# Fitting a minibinder to a C-lysozyme inhibitor

A tryptophan stands out on this site of the C-lysozyme inhibitor from Advenella, its broad ring carried on a strand beside a helix. A 72-residue minibinder pairs its own first strand with that strand and brings two helices against the surrounding surface.

Target sequence: MLAAAISFVTATVSHAADIYPADLAKQDANIARAFSDLAGKLKKKHAWVRKFGVTTPTEDITVGSTSYVRLSGCKPHDCPSEKYVVFISKSDYKAVGAFVVNRLDNGANPTRSDIYWLRQPDTEQMAVLASSLFQ

Starting binder: QKPYGDYELKIDFSKKMWKKHKKRLVSLIKRFNRDFPKLYLYYEEHKDYSDVIILGTLEAAQDAFESVKAEL

Co-folded model of the target and the binder:
Amino acid sequence: MLAAAISFVTATVSHAADIYPADLAKQDANIARAFSDLAGKLKKKHAWVRKFGVTTPTEDITVGSTSYVRLSGCKPHDCPSEKYVVFISKSDYKAVGAFVVNRLDNGANPTRSDIYWLRQPDTEQMAVLASSLFQ
Amino acid sequence: QKPYGDYELKIDFSKKMWKKHKKRLVSLIKRFNRDFPKLYLYYEEHKDYSDVIILGTLEAAQDAFESVKAEL
């Protein structure tokens, strides 16, 4: 009982304010530049990515021995159709990512997915990007 | 073998990435087609990019894609 109460207070404190892709980019010009350059590789019809879209909180991740921040978002008003995941290195701000375009039947279920790699991730990065993209 | 579902997963590789990974990907494609009758994998080479295509059910194709990460 007392331990459970203390645990709940600790869990509440661990709910520190989330940092979203747009907020992180405002706080760190290197993140903004890295993301912008990577989003610029996408065709004009996917330009919504340049403004992040509908996002989830950024996350710190490790791939191998390298630390990254993960940025993730989907197409406004059409989230199931287009999504991205981007990893930006905290040490040198190199970015890699994955972008998916889904064809949906009846507006809900994908019948085809086209996955595009951004900035040529290596094998280990591709594996983590793939897993993150299908969450 | 024929696909068992209506789902297609297409994975694009730039010319540079395809050149780097082609040998492993082609080997994986042959092995998956032999070992998993509910899947059909193939590749298409284009001028500026190449694709790996996975046909099957949604779950099987996504599981195969997850296995690609383990093989590369």

None of these binders has been made or assayed, so every structure and binding effect is a prediction. Each mutant is built from and compared with the working design, the best so far. Replacements are always in the binder, while residues numbered above 100, including that tryptophan, W117, belong to the target.

## 1. D6→E/F65→H

What follows from D6→E/F65→H, in a loop and the second helix?

Predicted binding is far weaker. D6 only grazes target T111, whereas F65 nestles among I115, W117, A130 and F134. The mutant cannot be placed reliably. Polar histidine probably suits that greasy patch poorly, though the replacements are not tested apart.

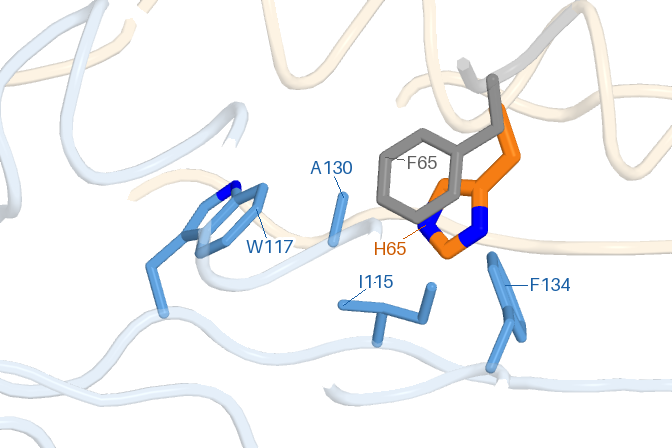
F65→H overlaid on the earlier pose, with the old side chain gray, the new one orange, and target I115, W117, A130 and F134 blue. Each close-up shows one of several predicted models, with close polar atoms joined by dashes; only those that persist from model to model count as bonds in the text.

## 2. E8→D/D12→E

Does exchanging acids along the first strand, E8→D/D12→E, matter?

The pair is computed to be favorable and enters the working design. Position 8 keeps its backbone hydrogen bonds to target T111 and S113 and still touches R112, but loses the salt bridge to it. Position 12 still bonds to the I115 backbone and leans on Y116. These contacts do not explain the gain.

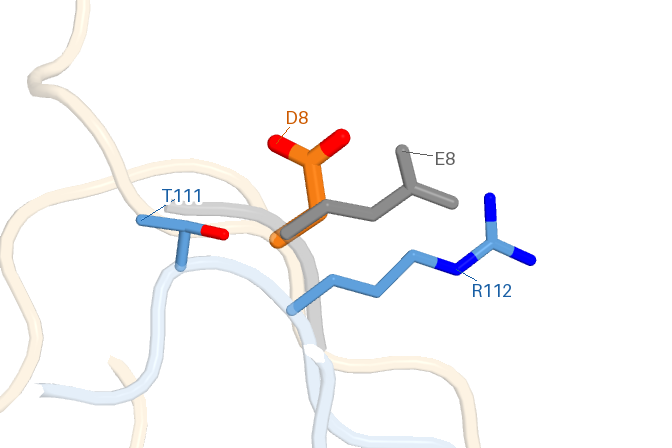
E8→D beside target T111 and R112.

## 3. K10→V

How does K10→V fare in the middle of that strand?

It brings a predicted gain and is kept. Lysine holds a positive charge near target R112, and valine likely relieves the repulsion. Its branched shape also suits a strand, and it preserves both the backbone bonds to S113 and I115 and the contact with D114.

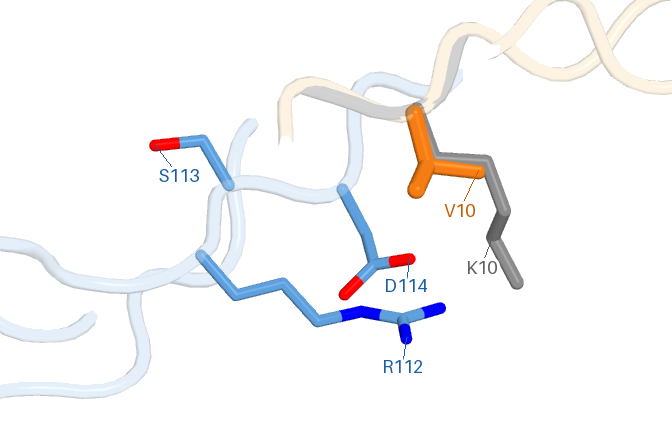
K10→V with target R112, S113 and D114.

## 4. L58→E/Q62→I

What does L58→E/Q62→I do in the second helix?

This mutant is expected to be a much weaker binder. Beforehand, L58 rests on target P110 and Q62 on F134; afterward, no dependable bound arrangement emerges. Setting a charge against the nonpolar proline ring is a plausible cause, but isoleucine may contribute.

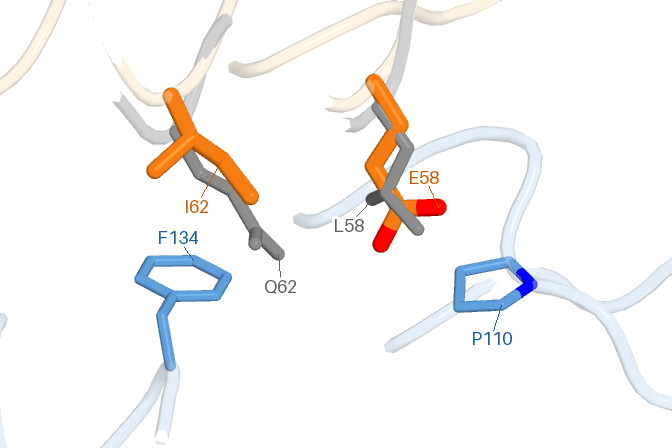
L58→E/Q62→I near target P110 and F134.

## 5. E66→W

What comes of adding a large ring to the same helix with E66→W?

Predicted binding is about the same, so E66 stays. Glutamate touches target F134, while tryptophan touches S131 instead. The extra bulk seems merely to trade one contact for another.

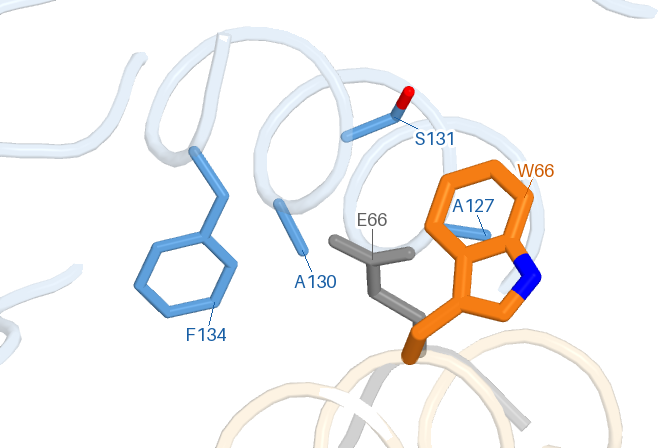
E66→W with target A127, A130, S131 and F134.

## 6. L9→P/F13→D

How does the first strand respond to L9→P/F13→D?

The result is a large predicted loss. L9 normally meets target S113, I115 and F134, and F13 lies against W117, but the mutant's position is uncertain. Either replacement could be responsible: proline tends to distort strands, and aspartate puts a charge where aromatic rings meet.

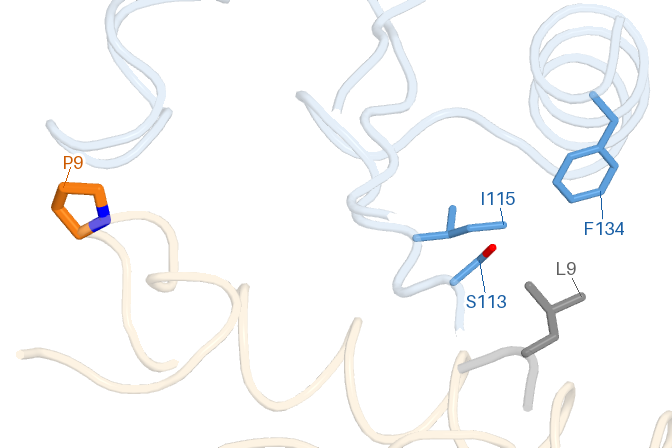
L9→P overlaid on the earlier pose, with target S113, I115 and F134.

## 7. Q62→L

What is the effect of Q62→L alone in the second helix?

Predicted binding is stronger, and L62 joins the working design. Both side chains touch target F134, whose ring may suit leucine better than a polar amide. The wider interface also shifts, so the benefit need not be local. Binder F13, H21 and R24 gain contacts with M126, D122 and T123, respectively, while L9 leaves F134, V10 leaves D114 and F65 leaves I115.

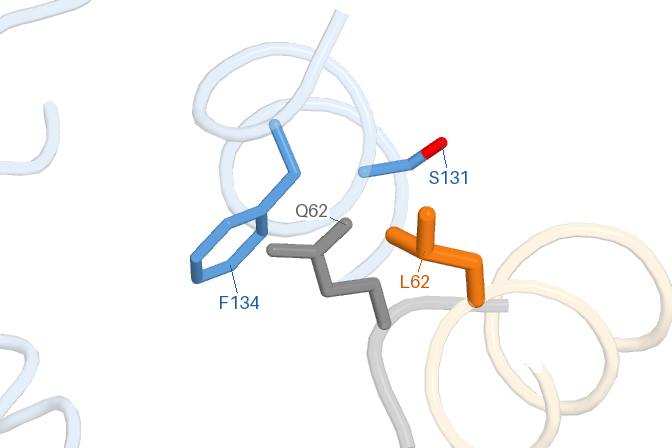
Q62→L by target S131 and F134, with the old binder overlaid on the new pose.

## 8. R24→P/L72→A

What happens with R24→P/L72→A, in the first helix and at the chain's end?

The combination is computed to be strongly unfavorable. R24 hydrogen-bonds to target T123, which proline scarcely reaches. Alanine keeps leucine's contact with E124, but binder V68 loses A127. The missing hydrogen bond and proline's strain on a helix are possible causes, neither of them isolated here.

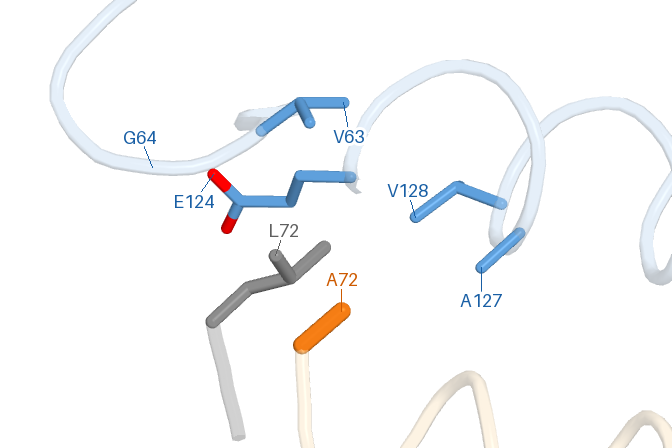
L72→A near target E124, A127 and V128.

## 9. F65→Y/V68→I

How do the small additions in F65→Y/V68→I affect the second helix?

Predicted binding is much weaker. F65 currently touches target A130 and S131, whereas tyrosine meets I115, A130 and F134. Position 68 lets go of A127, and binder H21, R24 and L72 lose their packing against D122, T123 and E124. The added bulk may lever the binder away from that stretch of the target.

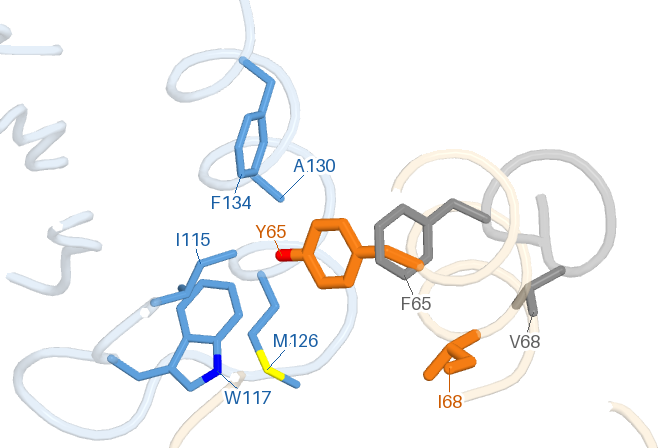
F65→Y/V68→I among target I115, W117, M126, A130 and F134, with the old binder overlaid on the new pose.

## 10. L9→H/H21→V

Where does L9→H/H21→V, spanning the first strand and first helix, leave the binder?

It is expected to be a far weaker binder. In the working design, L9 lies against target S113 and I115, and H21 against D122, T123 and M126. The mutant has no trustworthy fit, perhaps because histidine is too polar beside I115 or valine too short at position 21.

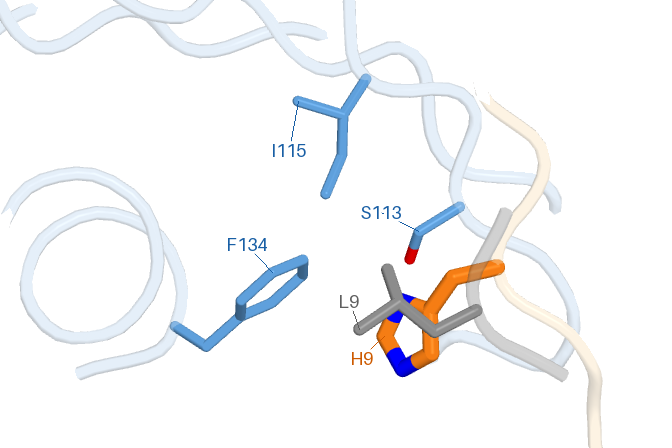
L9→H with target S113, I115 and F134.

## 11. Y7→V/I11→L

What does Y7→V/I11→L do to the pairing strand?

A large predicted loss follows. Y7 spans target P110 through S113 and hydrogen-bonds to S113, while I11 touches I115 and W117. The mutant's contacts cannot be assigned with confidence. Valine lacks tyrosine's reach and hydroxyl, and leucine branches differently from isoleucine, so both may matter.

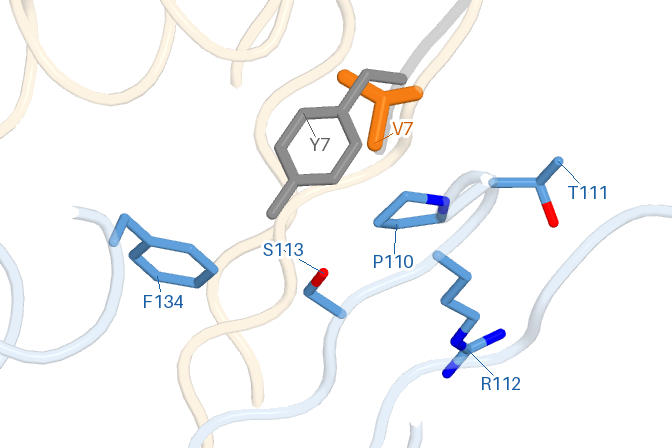
Y7→V beside target P110 through S113 and F134.

## 12. R24→K/L62→V

How does R24→K/L62→V, a conservative replacement in each helix, compare?

It is computed to be unfavorable. Lysine keeps the charge but loses arginine's hydrogen bond and packing with target T123, while valine still reaches F134. Binder F65 gains I115 and W117, and V10 regains D114, but E66 loses a hydrogen bond to S131. The lost polar contacts may outweigh the new packing.

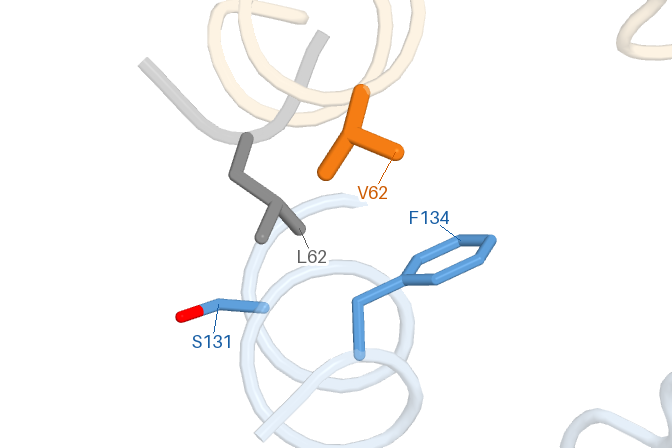
L62→V near target S131 and F134.

## 13. L25→Q

Does the polar replacement L25→Q in the first helix change anything?

It is computed to be roughly neutral, and L25 remains. Neither side chain makes lasting contact with the target, which probably explains the indifference.

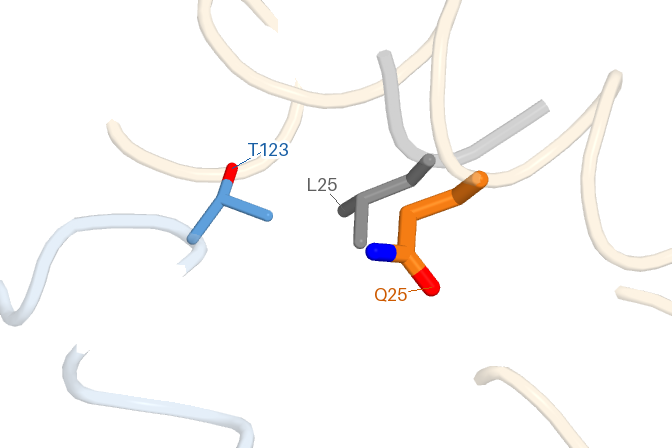
L25→Q with target T123.

## 14. Y7→T/F13→V

What if Y7→T/F13→V gives the strand smaller, branched residues?

Predicted binding is far weaker. Y7 covers target P110 through S113, and F13 reaches W117 and M126; without them, no reliable complex is modelled. Threonine and valine both suit strands, but apparently cannot together replace the surface of the rings.

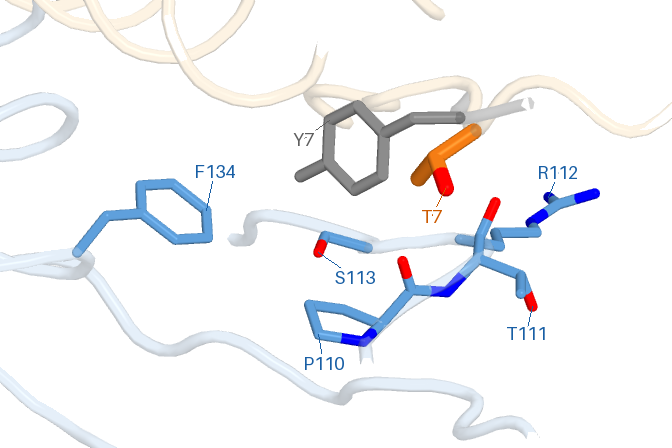
Y7→T overlaid on the earlier pose, with target P110 through S113 and F134.

## 15. Y7→S/I11→R

How does the same strand take Y7→S/I11→R?

The predicted loss is large, and the binder's placement is again unresolved. Serine has a hydroxyl but no ring to cover target P110 through S113. Arginine brings a charge to the spot where I11 meets nonpolar I115 and W117. Either mismatch could account for the result.

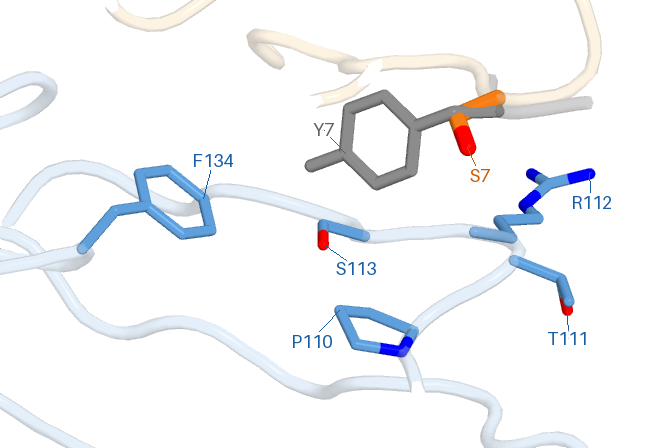
Y7→S overlaid on the earlier pose, beside target P110 through S113 and F134.

## 16. L62→V/K69→M

What results from L62→V/K69→M in the second helix?

This mutant is expected to be a stronger binder, and both replacements carry forward. K69 touches target V128, whereas methionine settles against W117, M126 and A130. V62 keeps F134. Elsewhere, binder L9 trades S113 for F134, V10 regains D114 and F65 regains I115, while I11 loses I115 and F13 loses M126.

A flexible, nonpolar side chain beside the tryptophan is the likely benefit, especially as L62→V accompanies a predicted loss in mutant 12. Still, no mutant tests K69→M alone.

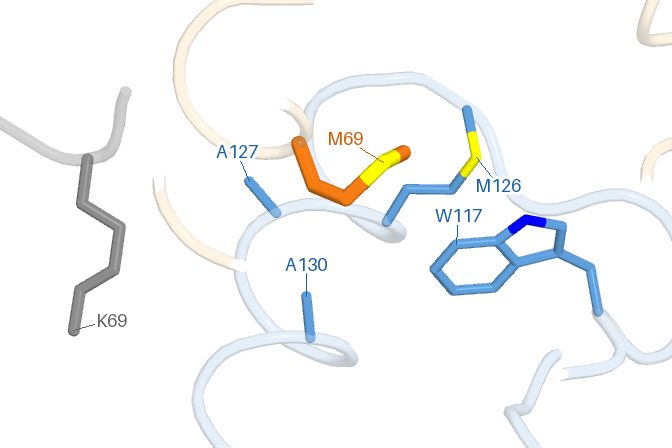
K69→M among target W117, M126, A127 and A130, with the old binder overlaid on the new pose.

## 17. E12→F

What does swapping an acid for a ring, E12→F, do on the strand?

Predicted binding is essentially unchanged, so E12 is retained. Phenylalanine keeps the backbone bond to target I115 and the contact with Y116. It also reaches D114, which binder V10 gives up. Backbone pairing may matter more here than side-chain identity.

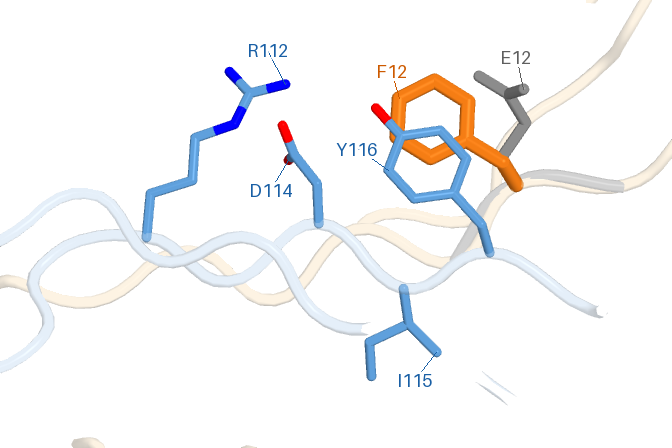
E12→F with target R112, D114, I115 and Y116.

## 18. F13→W

How does enlarging the neighboring ring with F13→W turn out?

There is no clear predicted gain or loss, and F13 stays. Tryptophan maintains the contact with target W117 and adds M126. The position seems to have room for a larger aromatic without rewarding it.

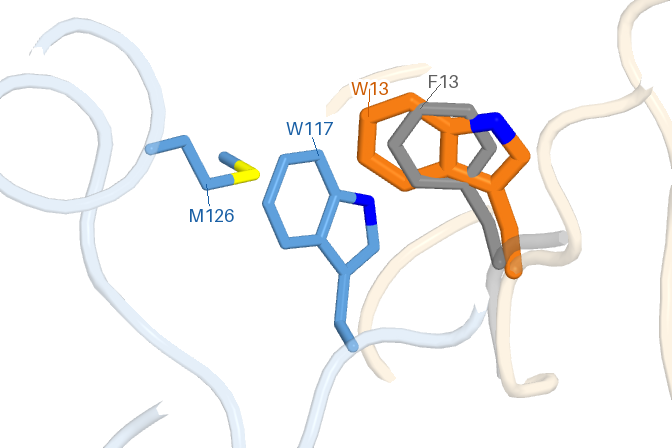
F13→W beside target W117 and M126.

## 19. L9→I/V62→R

What follows from L9→I/V62→R, in the strand and second helix?

The pair is computed to be about neutral and is not adopted. Isoleucine keeps target I115 but loses F134. Arginine, like valine, touches F134, possibly through its hydrocarbon stem. New contacts from binder V10 to R112 and F65 to L133 may offset any cost.

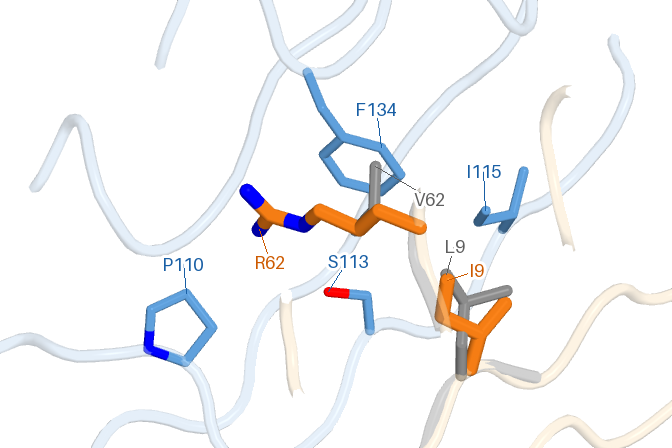
L9→I/V62→R with target P110, S113, I115 and F134.

## What the target asks of a binder

The best design overall is mutant 16, which carries E8→D/K10→V/D12→E/Q62→V/K69→M relative to the start. Its predicted binding is far stronger than the starting binder's, and its interface is modelled with confidence.

Final sequence: QKPYGDYDLVIEFSKKMWKKHKKRLVSLIKRFNRDFPKLYLYYEEHKDYSDVIILGTLEAAVDAFESVMAEL

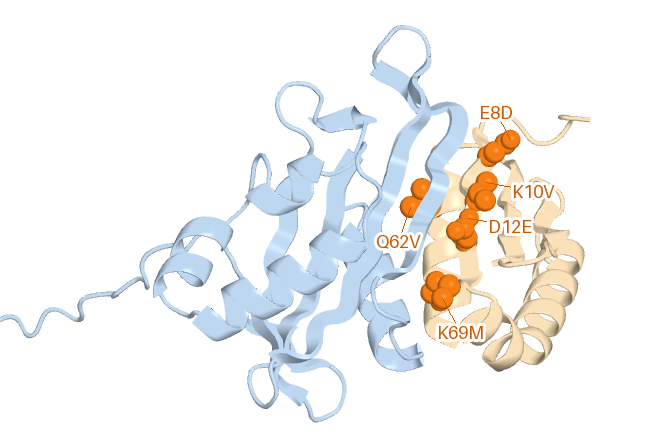
The whole final complex, with the target pale blue, the binder pale orange and side chains that differ from the start as orange spheres.

The predictions favor a strand whose positions 8, 10 and 12 pair with the backbone of target T111, S113 and I115. Uncharged valine is preferred to lysine at 10, near R112, while 12 accepts an acid or a ring. The alternating positions appear to want tyrosine at 7, branched nonpolar residues at 9 and 11, and an aromatic at 13, though most of that evidence comes from paired replacements.

From the second helix, they favor phenylalanine at 65 and methionine at 69, covering the nonpolar surface around target W117 and A130. Position 62, against F134, prefers leucine to glutamine but accommodates valine or arginine in some combinations. The predictions argue against proline in the strand or first helix, against shrinking the strand's aromatics, and against polar or charged replacements at 9, 11, 13, 58 and 65.